Researcher: The target is bacterial MutT, an 8-oxo-dGTP pyrophosphatase of the NUDIX family.

Target sequence: MGYPVSIKGVLVRAGRVLLLRNDRGEWELPGGRIEAGETPELCLAREIWEETGCAVTVGPILDSWLYLIEQVGREVFVVTYGCHPADDVAPTLSAEHREVGFFAADQVAGLVMPEGYRRSVAHWFADPRRL

Starting minibinder: MKVKSIEVEFYDDVSEEAKERVVKGFKEVLENNKEIDKEFVKQVGKVILDNSEYSFSIKIEKE

In silico complex, binder last:
């Protein structure tokens, strides 16, 4: 049995990345776990829609790493993707997230968030495929 | 499920005029919608998209 896998997405609209605030007070990327029969891309599109109401086209892989969530003593293998907005639909906050935020690239450094997510955001902002 | 409030926090130097516009937009959503349903979500999203040039967060409080 390997590590659980979490698929996360960087969604930028109008120069702002969409982030969700978790129960630990940290900003994180939307996404979640693959369900039976899903590809990672289908999983990500479903999770972003469920968490935020946003429809997306899933783009390239940005990064992957083994994330130690020290507060709960868990290790999760995270894969991040770049995403493009596909429609103009409002975010819907899930029970797992209390708030949604929209941040310019230069504002992300000041947020309380895991470094792997921060790095992935920077990667997508710099990637010409985002445009 | 009923909506209690929408709290907004700004993260850049947004003019008072722009802040008032954003707050007014969400206030109108609350005045027009008592339930968190498909229409509420659509109207929240419109305010978000209409003000996408600004960095802000929203927190939707439920009853």
């Amino acid at each position: 049995m390997g590590y659980p896998v979490s698929i996360k997405g960087v969604l930028v609209r109008a120069g702002r990345v969409l982030l969700l605030r978790n129960d630990r007070g940290e900003w994180e990327l939307p996404g979640g776990r693959i369900e039976a029969g899903e590809t990672p891309e289908l999983c990500l599109a479903r999770e972003i829609w469920e968490e935020t109401g946003c429809a997306v086209t899933v783009g390239p892989i940005l990064d992957s790493w083994l994330y130690l969530i020290e507060q709960v003593g868990r290790e999760v293998f995270v894969v991040t993707y770049g995403c493009h907005p596909a429609d103009d639909v409002a975010p819907t906050l899930s029970a797992e997230h209390r708030e949604v935020g929209f941040f310019a690239a230069d504002q992300v450094a000041g947020l309380v968030m895991p470094e792997g997510y921060r790095r992935s955001v920077a990667h997508w902002f710099a990637d010409p495929r985002r445009l | 499920m009923k909506v209690k409030s929408i709290e907004v926090e700004f993260y850049d130097d947004v003019s008072e005029e722009a802040k008032e516009r954003v707050v007014k937009g969400f206030k109108e959503v609350l005045e027009n919608n008592k339930e968190i349903d498909k229409e509420f979500v659509k109207q929240v999203g419109k305010v978000i998209l209409d003000n996408s040039e600004y960095s802000f967060s929203i927190k939707i409080e439920k009853e």

Modeller: Every structure and binding effect here is a computed prediction, not a measurement.

Researcher: The first round substitutes S57I in the binder. That strand serine lies against target W27 and hydrogen-bonds to target E99. What happens?

Modeller: Predicted binding is much weaker, with no reliable pose. Isoleucine lacks the hydroxyl and may be too bulky here. The starting design remains the incumbent.

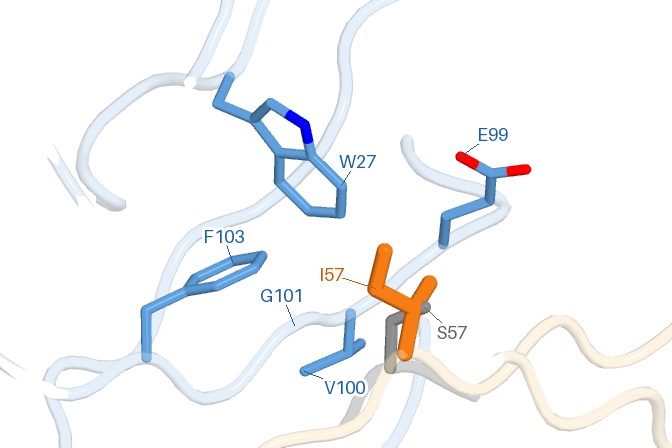
S57I near target W27 and E99, with the old side chain gray, the new one orange and target residues blue. Here and below, any dashes link polar atoms that lie close in one sampled model; the discussion ignores those that don't recur across predictions.

Researcher: And I60R, further along the strand, where isoleucine touches target L93?

Modeller: The modelled interaction gets stronger, making this the incumbent. Arginine keeps the L93 contact, pairs backbones with target R98 and hydrogen-bonds to the backbone of target S94 and A95. Its long stem can pack while its tip probably reaches the loop's carbonyls.

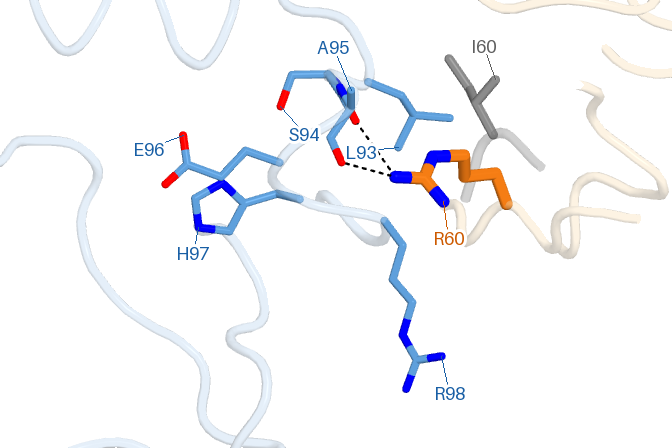
I60R beside target L93, S94, A95 and R98.

Researcher: L49Q changes a helix leucine resting on target D88 and A90.

Modeller: This is expected to be a stronger binder and is carried forward. Glutamine still touches target A90 and adds a hydrogen bond to the D88 backbone, suggesting that this spot suits a polar group.

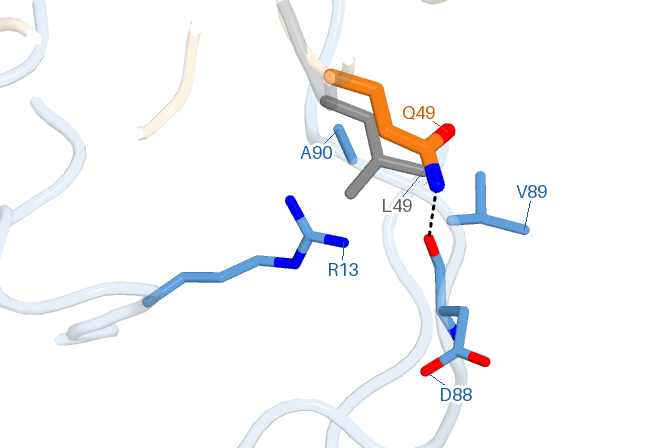
L49Q with target D88 and A90.

Researcher: What about Y54L+S55I+S57D+R60I? Y54 grazes target R16 and F102, and S55 hydrogen-bonds to target R16, A104 and Q107. S57 meets target W27, and R60 holds the target's 93–98 loop.

Modeller: Predicted binding is far weaker, and no pose is trustworthy. Several hydrogen-bonding groups change together, so no single substitution can be blamed.

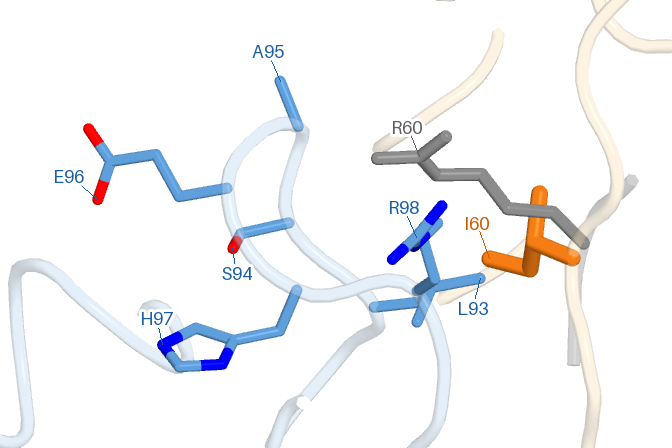
R60I overlaid on the earlier pose, by target L93, A95 and R98.

Researcher: And R60I alone, replacing the arginine against target L93, A95 and R98?

Modeller: The modelled interaction gets weaker, though less drastically. Isoleucine retains the L93 contact and R98 backbone pairing but loses the bond to A95. The binder's helix also loses its bonds to target T92, so arginine may steady that whole region.

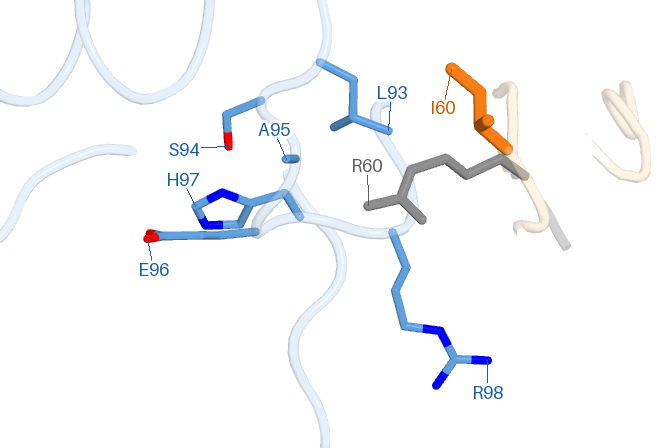
R60I facing target L93, A95 and R98.

Researcher: V44R alters a helix valine that only brushes target T92 and L93.

Modeller: Expect a much weaker binder, without a dependable pose. A long, charged side chain may not fit between helix and target.

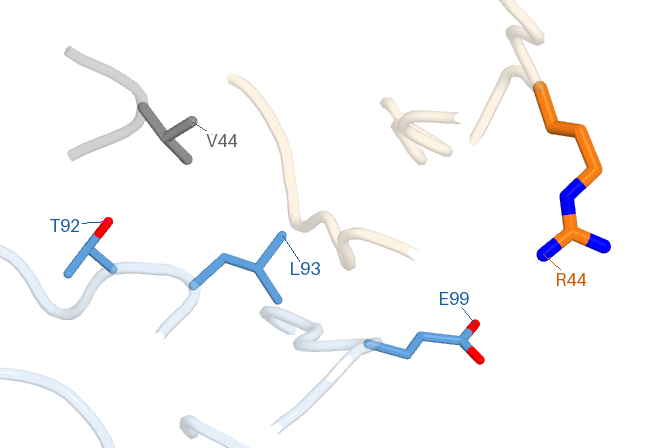
V44R overlaid on the earlier pose, near target T92 and L93.

Researcher: How does I48F fare, where the helix meets target F102?

Modeller: Predicted binding is weaker. The ring touches target V100 as well as F102, but binder V41 and G45 lose their bonds to target T92. The extra bulk plausibly nudges the helix away.

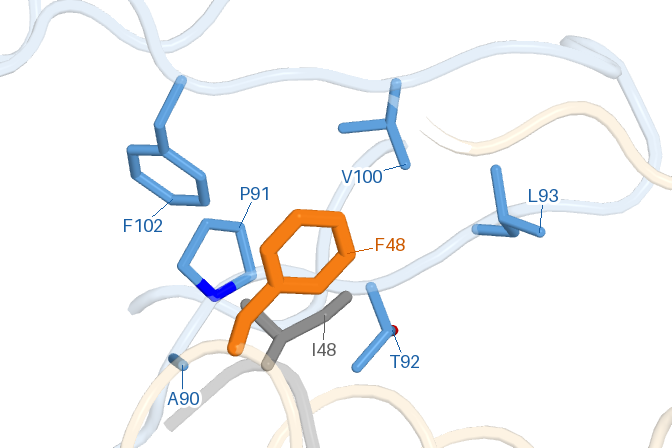
I48F among target T92, V100 and F102.

Researcher: K59N replaces the strand lysine lying against target E99.

Modeller: The modelled interaction gets far weaker, and the binder cannot be placed reliably. Asparagine gives up a positive charge beside an acid and favors strands less, and either could matter.

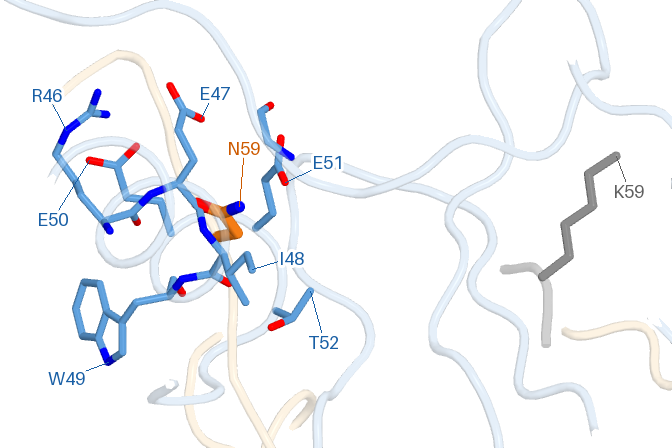
K59N overlaid on the earlier pose, with target G31 and R46 through T52.

Researcher: And Y54Q, at the loop tyrosine that skims target R16 and F102?

Modeller: It is expected to be a far weaker binder. Glutamine makes the same faint contacts, which leaves the drop unexplained locally. Binder D12 loses its salt bridge to target R16, so the tyrosine may support the binder's shape.

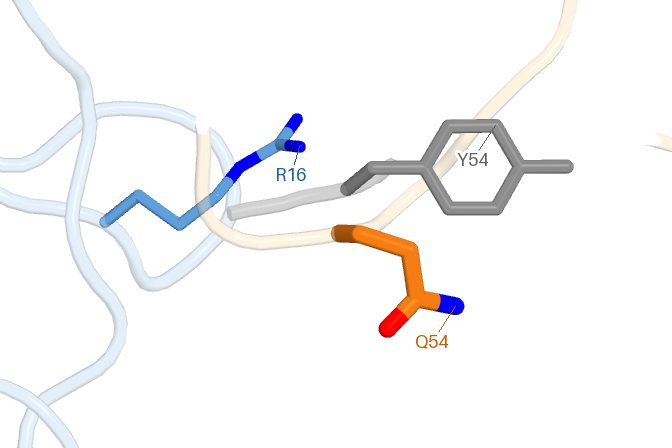
Y54Q next to target R16.

Researcher: Take I36M+V44L+E53Y+I58Y. I36 touches target A95, V44 brushes target T92 and L93, and E53 has a backbone bond to target R16. I58 contacts target L93 and V100.

Modeller: Predicted binding is weaker. The pose shifts, bringing M36 to target T92 and L93, L44 to target A90, Y53 to target A104 and D106, and Y58 to target P91. Meanwhile binder Y11 leaves target F103 and the D12 salt bridge breaks. The new contacts apparently fail to compensate.

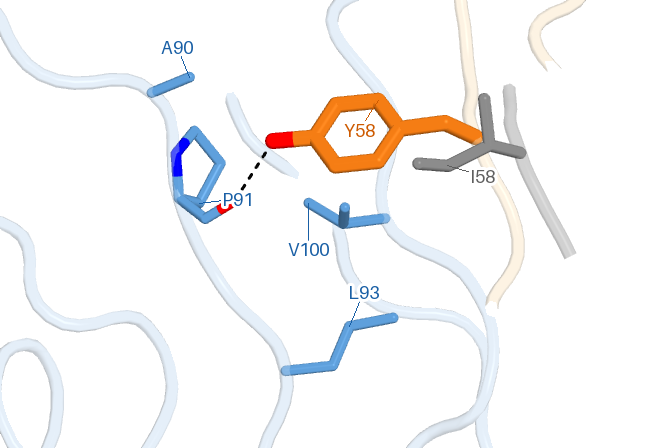
I58Y with target P91, L93 and V100.

Researcher: What of I58Q? The isoleucine sits against target L93 and V100, pairing backbones with the latter.

Modeller: The modelled interaction gets much weaker, leaving no credible pose. A polar amide probably suits this hydrophobic patch poorly.

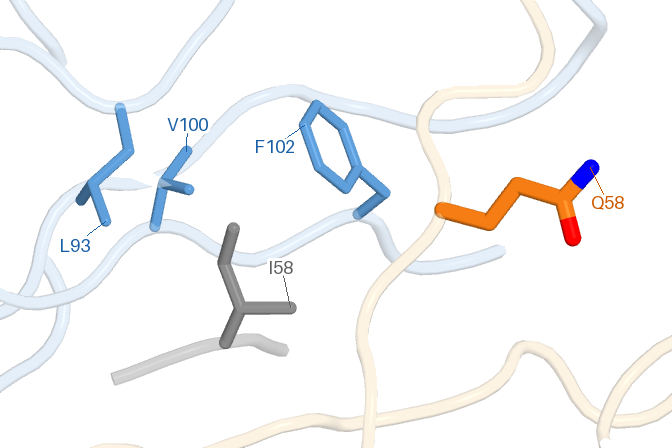
I58Q overlaid on the earlier pose, by target L93, V100 and F102.

Researcher: Q49D changes the glutamine that bonds to target D88's backbone and touches target A90.

Modeller: Predicted binding is about the same, so the incumbent stays. Aspartate trades those contacts for a salt bridge with target R13, while the helix's bonds to target T92 disappear. Gains and losses seem to cancel.

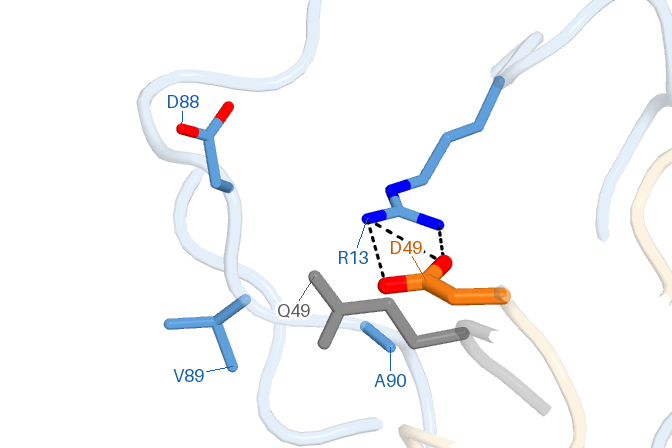
Q49D near target R13, D88 and A90.

Researcher: And M1Q+G45A+Q49Y+S52D? M1 has no lasting target contact, and G45's backbone bonds to target T92. Q49 meets target D88 and A90, while S52 grazes target R13, A14 and R16.

Modeller: The modelled interaction gets stronger, and this becomes the incumbent. A45 keeps the bond and adds packing against target T92. Y49 lies against target R13 and hydrogen-bonds to D88, while D52 forms a salt bridge with R13 and touches A14. Q1 stays clear. An aromatic ring and an acid both suit an arginine, but the credit cannot be divided.

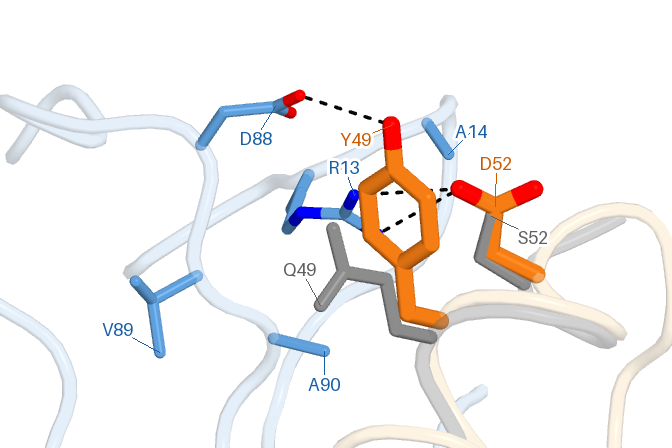
Q49Y+S52D around target R13, A14 and D88.

Researcher: Consider D12N+Y54E+F56W+I58D. D12 engages target R16 and Q107, and Y54's backbone bonds to target R16. F56 and I58 pair with and press against target F102 and V100, respectively.

Modeller: Expect a far weaker binder, with no convincing pose. Losing a salt bridge and putting charge into the hydrophobic patch are plausible causes, though neither is isolated.

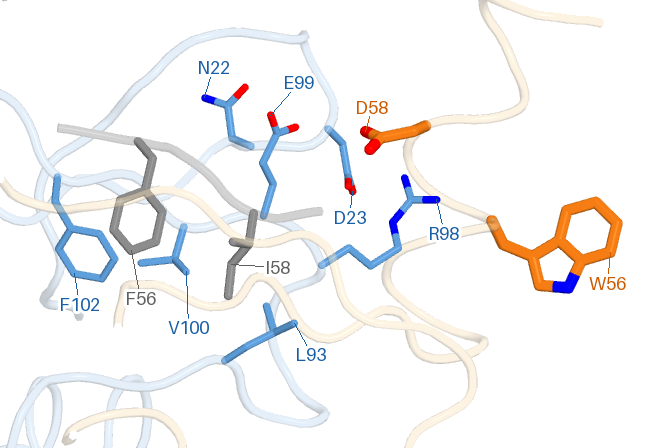
I58D+F56W overlaid on the earlier pose, by target L93, V100 and F102.

Researcher: How about D52Q+S57N+I58V+R60D? D52 pairs with target R13, S57 touches target W27, I58 covers target L93 and V100, and R60 holds the target's 93–98 loop.

Modeller: Predicted binding is much weaker, and the placement is uncertain. The set removes the acid facing R13 and reverses the charge near the loop's carbonyls, which may both contribute.

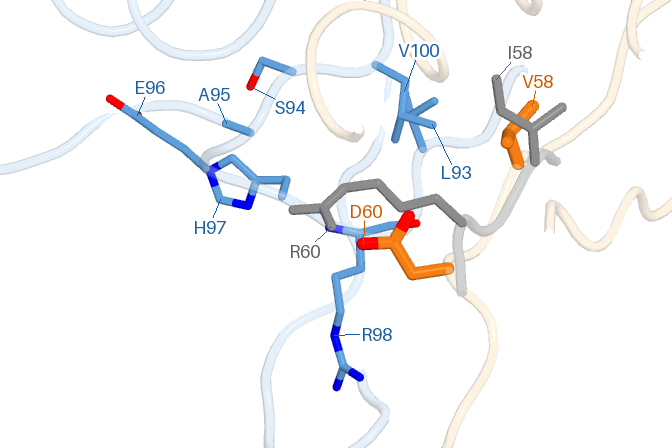
R60D+I58V overlaid on the earlier pose, near target L93, A95, R98 and V100.

Researcher: R60T replaces the arginine that contacts target L93, A95 and R98.

Modeller: The modelled interaction gets far weaker. Threonine keeps the L93 contact and R98 backbone pairing but, like isoleucine, seems too short to reach A95. Binder K62 bonds to that backbone instead, while V41 and Y49 lose their bonds to target T92 and D88.

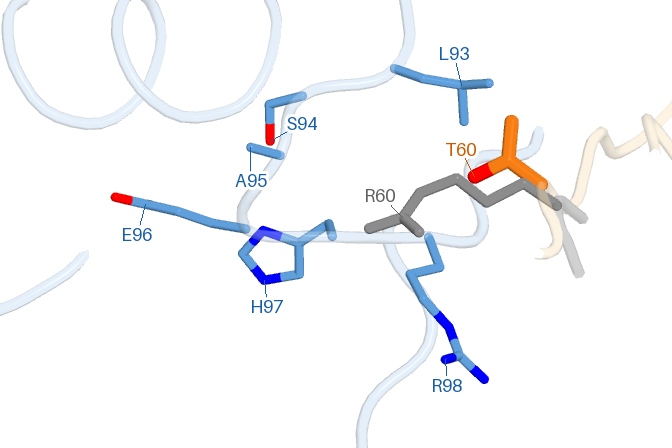
R60T alongside target L93, A95 and R98.

Researcher: And Y11F+Y49F+S55A+I58V? Y11 contacts target F103 and Q107, and Y49 meets target R13 and D88. S55 bonds to target R16, A104 and Q107, and I58 covers target L93 and V100.

Modeller: This is expected to be a much weaker binder, lacking a reliable pose. Three hydroxyls and a methyl group go at once. Lost hydrogen bonds at 49 and 55 may matter, but the effects cannot be separated.

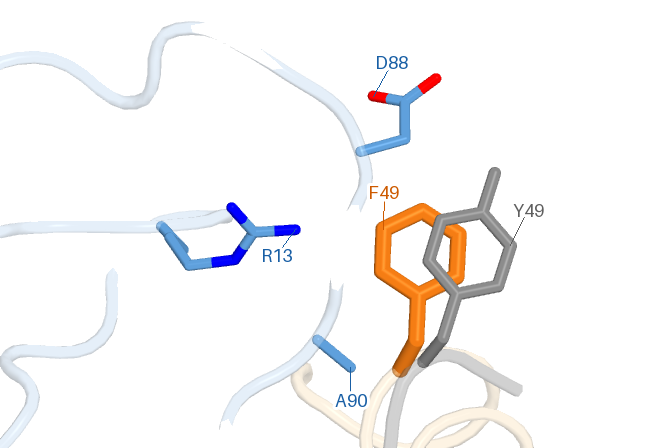
Y49F by target R13, D88 and A90.

Researcher: Which design comes out best overall?

Modeller: The one carrying M1Q+G45A+L49Y+S52D+I60R relative to the start. Its predicted binding is far stronger, and its interface is modelled with confidence.

Final sequence: QKVKSIEVEFYDDVSEEAKERVVKGFKEVLENNKEIDKEFVKQVAKVIYDNDEYSFSIKREKE

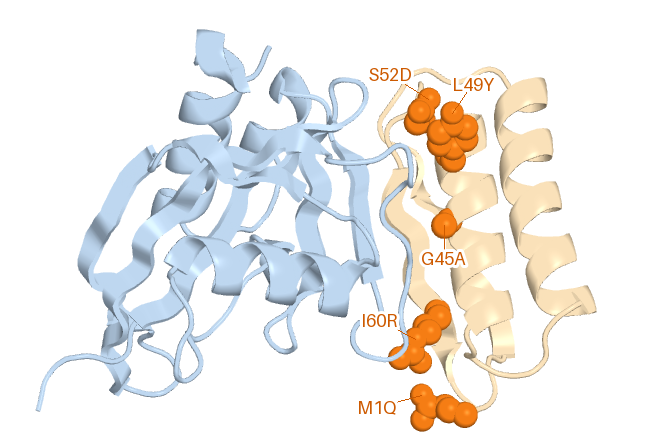
The final complex, target pale blue and binder pale orange, with side chains that differ from the start as orange spheres.

Researcher: What does this target want from a binder?

Modeller: The predictions favor a strand pairing with target R98, V100 and F102. It carries hydrophobic F56 and I58, small S57 beside target W27, K59 beside target E99, and a long arginine at 60 reaching the A95 backbone.

On the helix, they favor modest side chains at 44, 45 and 48, preserving the bonds to target T92. Position 49 prefers a polar group, and tyrosine there with aspartate at 52 works as part of a set around target R13. Binder Y11, D12 and S55 hold the patch at target R16, F103 and Q107, although none is tested alone, and Y54 is worth keeping despite its sparse contacts.

The predictions disfavor extra bulk at 44, 48 or 57, a polar residue at 58, and shorter replacements at 59 or 60.